The target is a glutaredoxin domain-containing protein: MDRELVMYVRDSYCPGVALARDLLTRYQIPYREVSIDSDPANADRLKAWTHGYSVPTLILAHPGADTPYTDFLPRPTDRSIKGYDRGPMITEPNNRDLENWLHKNGFLDKPYSR

The starting antibody Fv, numbered sequentially along each chain (H: for heavy, L: for light, no prefix for the target): VH: QVQLVQSGAEVKKPGASVKVSCKASGYTFTDYFMHWVRQAPGQGLEWMGYINPAFGTTKYNEKFKGKATMTSDTSASTAYMELSSLRSDDTAVYYCARLSDVSAVILYWGQGTTVTVSS VL: DIVMTQSPSTLSASVGDRVTITCKASQSISDYLAWYQQKPGKAPKLLISDASTLQSGVPSRFSGSGSGTEFTLTISSLQPDDFATYFCQQYWEKSLTFGQGTKLEIK

Every structure and shift in binding described here is a computer model's forecast, and none has been measured.

True or false: relative to the starting design, L:E93S would favor binding to the target.

Prediction: True. This CDR-L3 position only grazes the target's Y13, whether it holds glutamate or serine, so the contacts do not explain the gain. Shedding bulk or negative charge may help. The variant becomes the baseline, the best design so far, on which new changes are made.

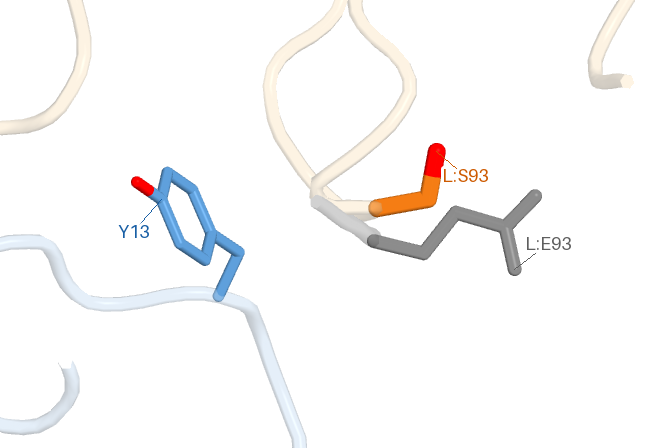
L:E93S beside the target's Y13, with the old side chain in gray, the new one in orange and target residues in blue. These views use one predicted model apiece and draw its polar contacts as dashes; the discussion ignores those that don't recur across predictions.

Does L:Y32M disrupt the binder's association with the target?

Prediction: No, association is promoted. The CDR-L1 tyrosine hydrogen-bonds to R10 and S12 and rests against S12. Methionine gives up the hydrogen bonds but keeps the packing, which suggests that a flexible, nonpolar fit is worth more here than those bonds. The change joins the baseline.

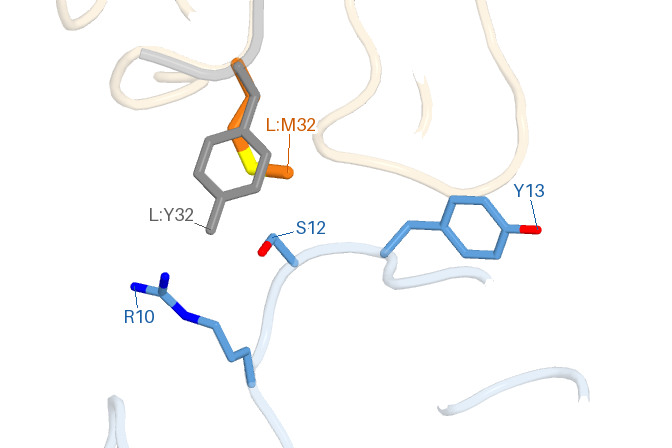
L:Y32M with target residues R10, S12 and Y13.

After H:F33M, how well does this binder bind?

Prediction: Probably about as well as before. In CDR-H1, phenylalanine covers P15, A18 and L19, a nonpolar patch on a target helix. Methionine loses P15 but still covers A18 and L19, apparently enough to do the same job. The baseline keeps phenylalanine.

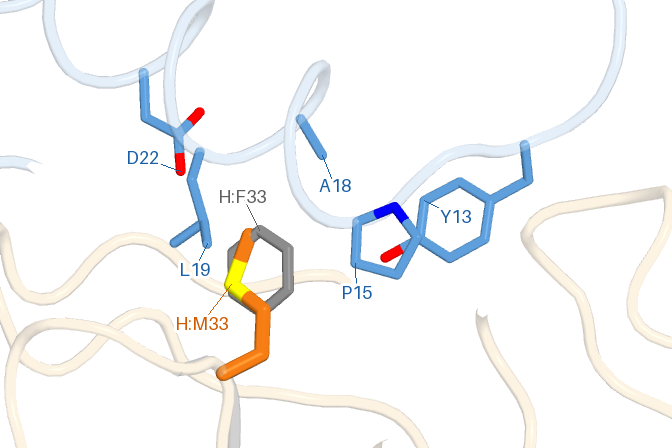
H:F33M with target residues Y13, P15, A18, L19 and D22.

What happens to binding of the target when the binder carries H:A104K?

Prediction: Binding probably deteriorates. The small CDR-H3 alanine nestles against Y13 and P15, whereas lysine lies against C14 and P15. Losing Y13 and bringing a long, charged side chain to a largely nonpolar spot could both carry a cost. Alanine stays.

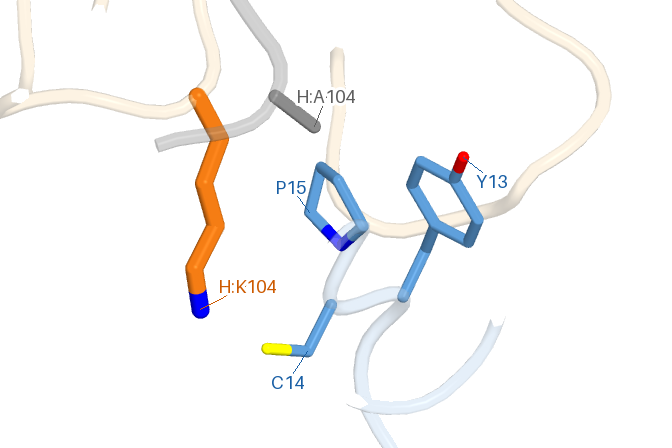
H:A104K with target residues Y13, C14 and P15.

True or false: relative to the baseline, H:F55S would favor binding to the target.

Prediction: False; it would strongly disfavor binding. This CDR-H2 phenylalanine spreads across a helical surface formed by D22, L23, R26 and Y27. With serine, the model cannot place the binder reliably, plausibly because so small a side chain cannot replace the ring's broad packing. The change is dropped.

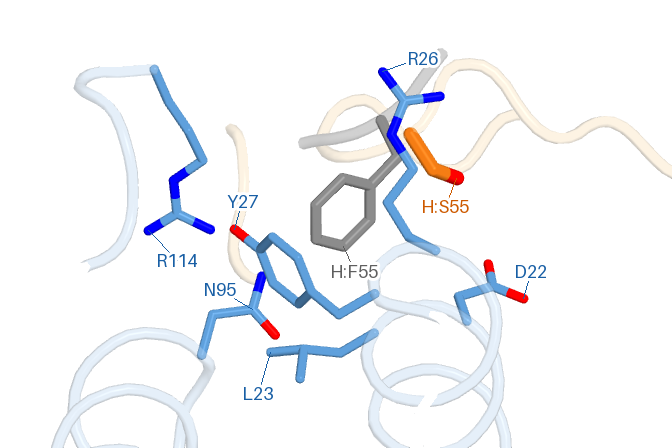
H:F55S laid onto the earlier design's pose, near the target's D22, L23, R26 and Y27.

Does L:W92Y disrupt the binder's association with the target?

Prediction: No, association is essentially unaffected. Like tryptophan, tyrosine at this CDR-L3 position leans on S12 and forms a backbone-to-backbone hydrogen bond with Y13. One aromatic side chain seems able to stand in for the other. With nothing gained, tryptophan remains.

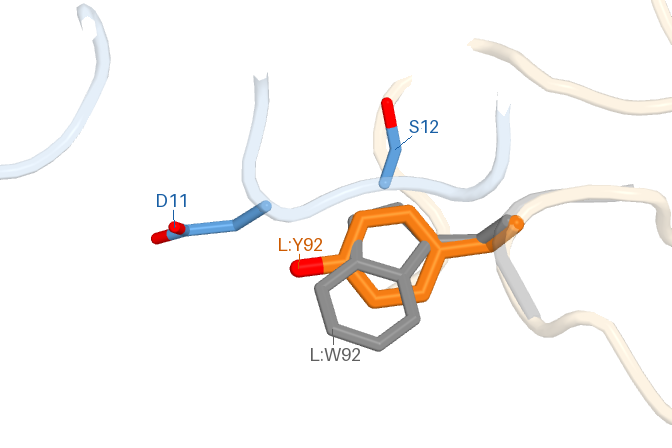
L:W92Y with target residues D11 and S12.

After H:D31R, how well does this binder bind?

Prediction: Probably far less well than before. The CDR-H1 aspartate sits against N94, in a target loop, and the arginine variant has no dependable bound structure. Reversing the charge near the target's R96 may be to blame, as may the extra length. The baseline keeps aspartate.

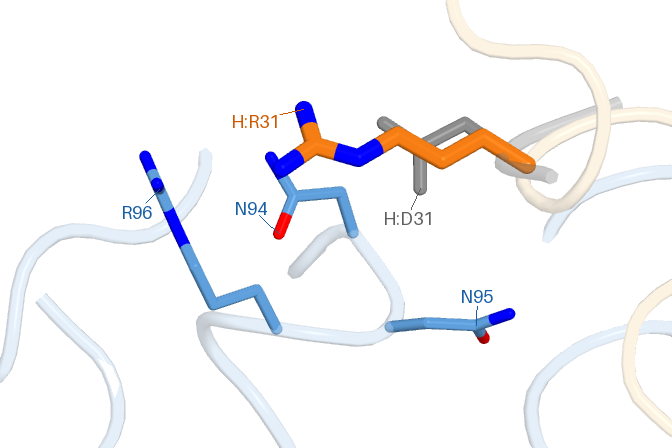
H:D31R with target residues N94, N95 and R96.

What happens to binding of the target when the binder carries H:N52F?

Prediction: Binding probably deteriorates sharply. Asparagine in CDR-H2 hydrogen-bonds to the target's D22. Phenylalanine's side chain cannot make that bond and would likely crowd the acidic group with a nonpolar ring. The binder's placement becomes uncertain, and the change is discarded.

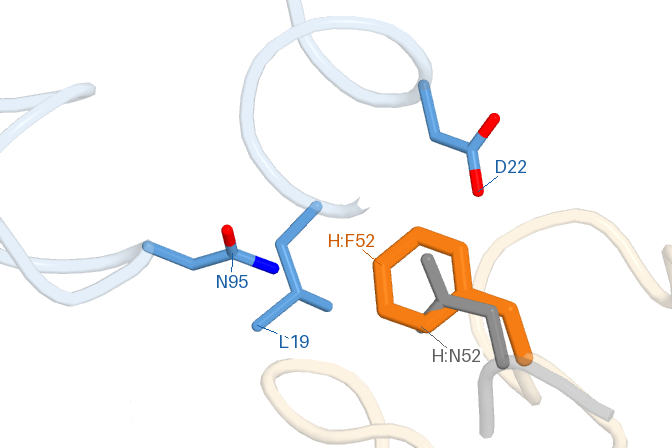
H:N52F with target residues L19, D22 and N95.

True or false: relative to the baseline, H:A104P would favor binding to the target.

Prediction: False; binding would be about the same. Proline preserves alanine's contacts with Y13 and P15. Set beside the lysine result, this suggests that the site suits compact, nonpolar residues. Alanine stays in the baseline.

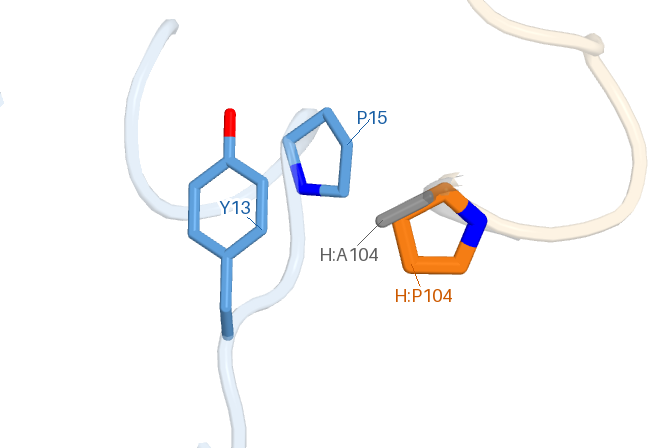
H:A104P with target residues Y13 and P15.

Does H:D31T disrupt the binder's association with the target?

Prediction: Yes, association is severely disrupted. Aspartate meets N94, but with threonine the model settles on no trustworthy complex. Threonine is close to aspartate in size, so length alone cannot explain both this result and the arginine one. Both remove a negative charge, a possible cause, though the N94 contact does not itself account for so large a loss. Aspartate is retained.

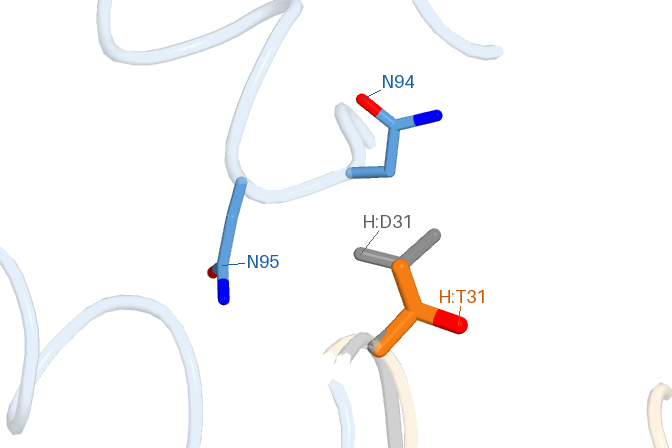
H:D31T laid onto the earlier design's pose, near the target's N94 and N95.

After H:A54Y, how well does this binder bind?

Prediction: Probably about as well as before. The CDR-H2 alanine only brushes N95, while tyrosine presses against N95 and E99 and hydrogen-bonds to E99. Along the same loop, however, H:F55 loses its packing against D22, and H:T57 loses its hydrogen bond to that residue. The gains and losses appear to cancel, and the baseline is unchanged.

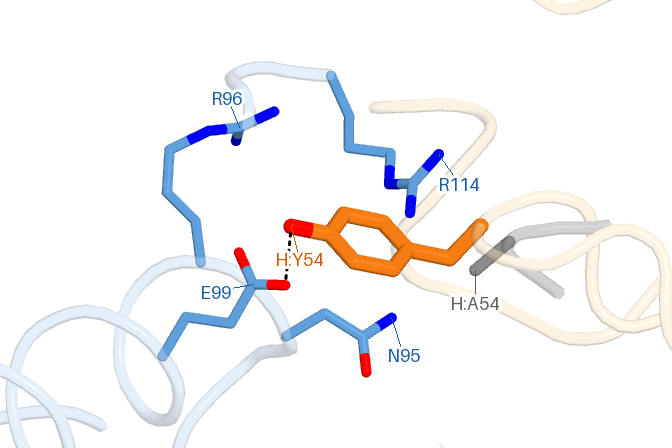
H:A54Y with target residues N95, R96, E99 and R114.

What happens to binding of the target when the binder carries H:V102D?

Prediction: Binding probably improves. Valine at this CDR-H3 position makes no lasting contact with the target. Aspartate forms a salt bridge with K82, in a target loop, and that new pairing of opposite charges is the likely source of the gain. The change joins L:E93S/L:Y32M in the baseline.

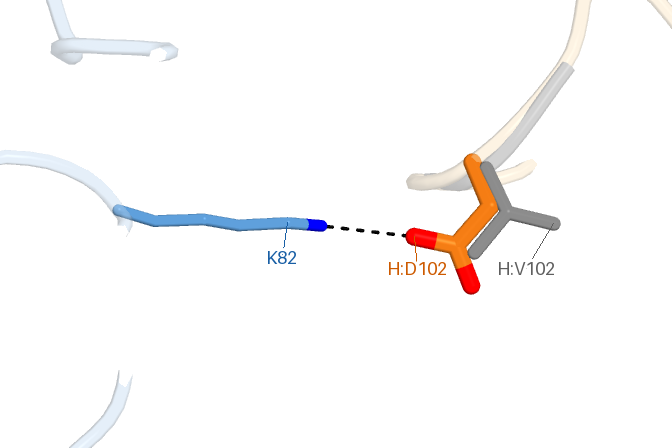
H:V102D with target residue K82.

True or false: relative to the baseline, L:W92T would favor binding to the target.

Prediction: False; it would strongly disfavor binding. Threonine keeps the backbone hydrogen bond with Y13 but loses the packing against S12. Since tyrosine keeps both and holds level, the backbone bond seems insufficient without a broad aromatic side chain beside it. Tryptophan stays.

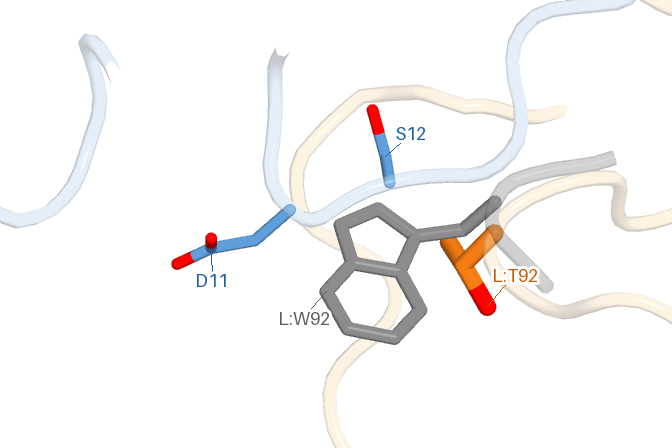
L:W92T with target residues D11 and S12.

Does H:D101E disrupt the binder's association with the target?

Prediction: No, association is essentially unaffected. This CDR-H3 aspartate hardly reaches K82, while the longer glutamate forms a salt bridge with it. Meanwhile, H:F55 loses contact with Y27. That loss may offset the bridge, or K82 may have little more to offer once paired with H:D102. The change is not carried forward.

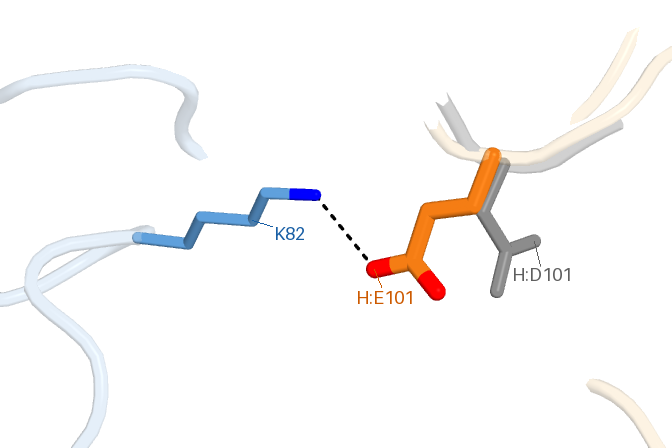
H:D101E with target residue K82.

After H:N52I, how well does this binder bind?

Prediction: Probably far less well than before. Isoleucine replaces the amide that hydrogen-bonds to D22 with a branched hydrocarbon, and no reliable binding arrangement emerges. It is smaller than phenylalanine, so the trouble at this position seems to go beyond fitting a large ring. Asparagine remains.

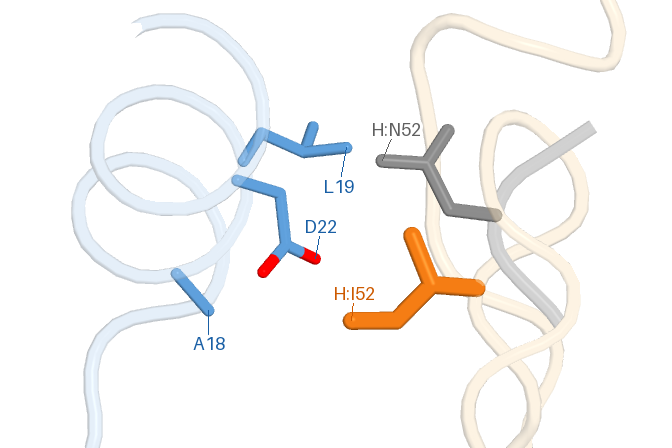
H:N52I with target residues A18, L19 and D22.

What happens to binding of the target when the binder carries H:N52K?

Prediction: Binding probably deteriorates sharply. Lysine might look like a natural partner for the acidic D22, yet the model can no longer position the binder with confidence. Asparagine's hydrogen bond probably depends on a reach and geometry that the long lysine cannot reproduce. The baseline stands.

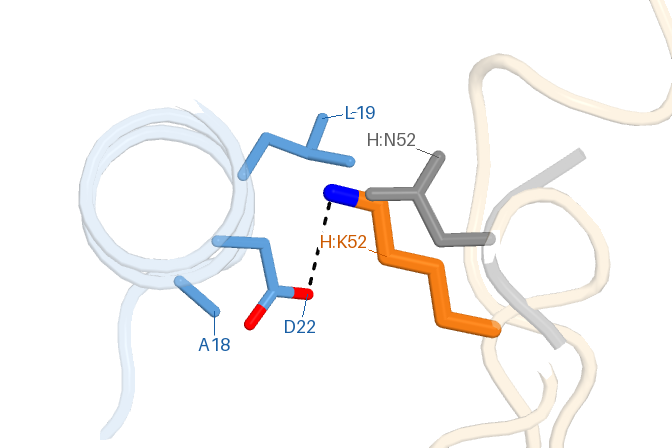
H:N52K with target residues A18, L19 and D22.

True or false: relative to the baseline, H:F55D would favor binding to the target.

Prediction: False; it would strongly disfavor binding. The ring that covers D22, L23, R26 and Y27 is gone, and the bound structure is again uncertain. Repulsion from D22 could contribute, but neutral serine also fares badly, so lost packing is the simpler explanation. Phenylalanine is kept.

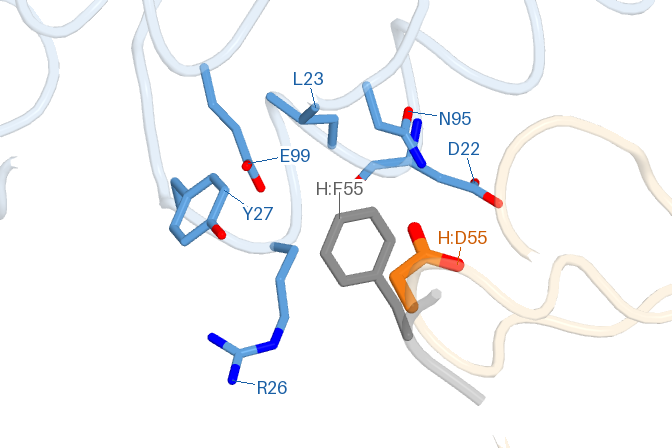
H:F55D laid onto the earlier design's pose, near the target's D22, L23, R26 and Y27.

Does H:N52L disrupt the binder's association with the target?

Prediction: Yes, association is severely disrupted. Leucine roughly resembles asparagine in shape, but its side chain cannot hydrogen-bond to D22, and the model finds no convincing complex. Together with phenylalanine, isoleucine and lysine, it points to a need for a short, polar hydrogen-bond donor. Asparagine stays.

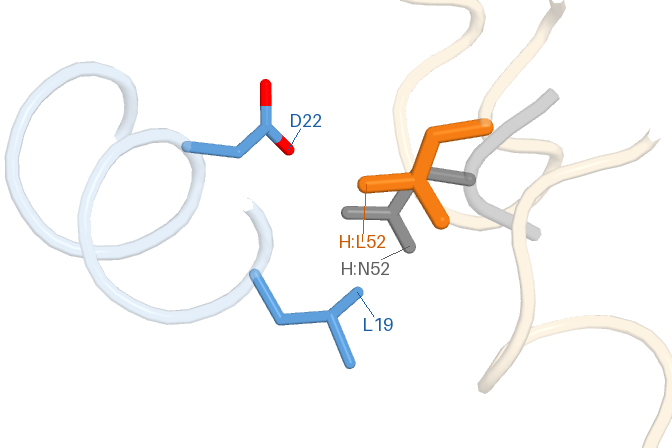
H:N52L with target residues L19 and D22.

The best design overall carries L:E93S/L:Y32M/H:V102D. Its interface is modelled with confidence, and it is predicted to bind far better than the starting design.

Its sequence: VH: QVQLVQSGAEVKKPGASVKVSCKASGYTFTDYFMHWVRQAPGQGLEWMGYINPAFGTTKYNEKFKGKATMTSDTSASTAYMELSSLRSDDTAVYYCARLSDDSAVILYWGQGTTVTVSS VL: DIVMTQSPSTLSASVGDRVTITCKASQSISDMLAWYQQKPGKAPKLLISDASTLQSGVPSRFSGSGSGTEFTLTISSLQPDDFATYFCQQYWSKSLTFGQGTKLEIK

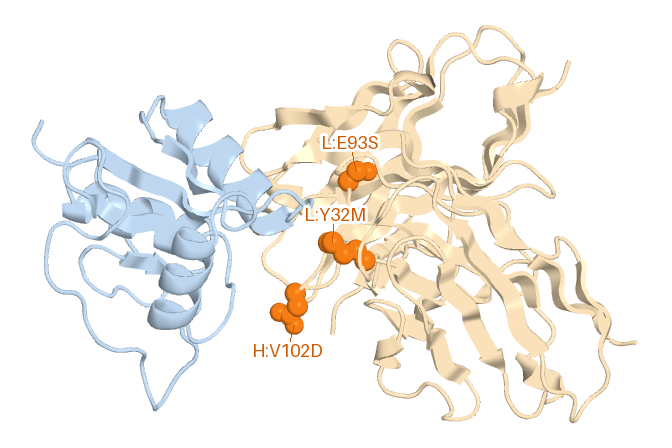
The whole final complex, with the target in pale blue, the binder in pale orange and the side chains that differ from the start as orange spheres.

So what does this target want from a binder? Along the helical surface from P15 to Y27, the predictions favor nonpolar cover around a precise polar contact. That means a large ring at H:F55, phenylalanine or methionine at H:33, and H:L99 against P15, with H:N52 and H:T57 hydrogen-bonding to D22. A compact alanine or proline suits H:104, beside Y13 and P15.

At the loop holding S12 and Y13, they favor an aromatic residue at L:92, methionine over tyrosine at L:32 and serine over glutamate at L:93, with L:K94 resting on Y13. Elsewhere, aspartate at H:102 pairs with K82, and H:T30 makes a backbone hydrogen bond to N95. Aspartate is also preferred at H:31, although its N94 contact is not among those of the final model.

The predictions argue against nonpolar or long side chains at H:52, small polar ones at H:55 or L:92, lysine at H:104, and arginine or threonine at H:31. Extra contacts from H:54 or H:101 bring no predicted gain when existing ones slip, so a new contact is best judged by its effect on the whole interface.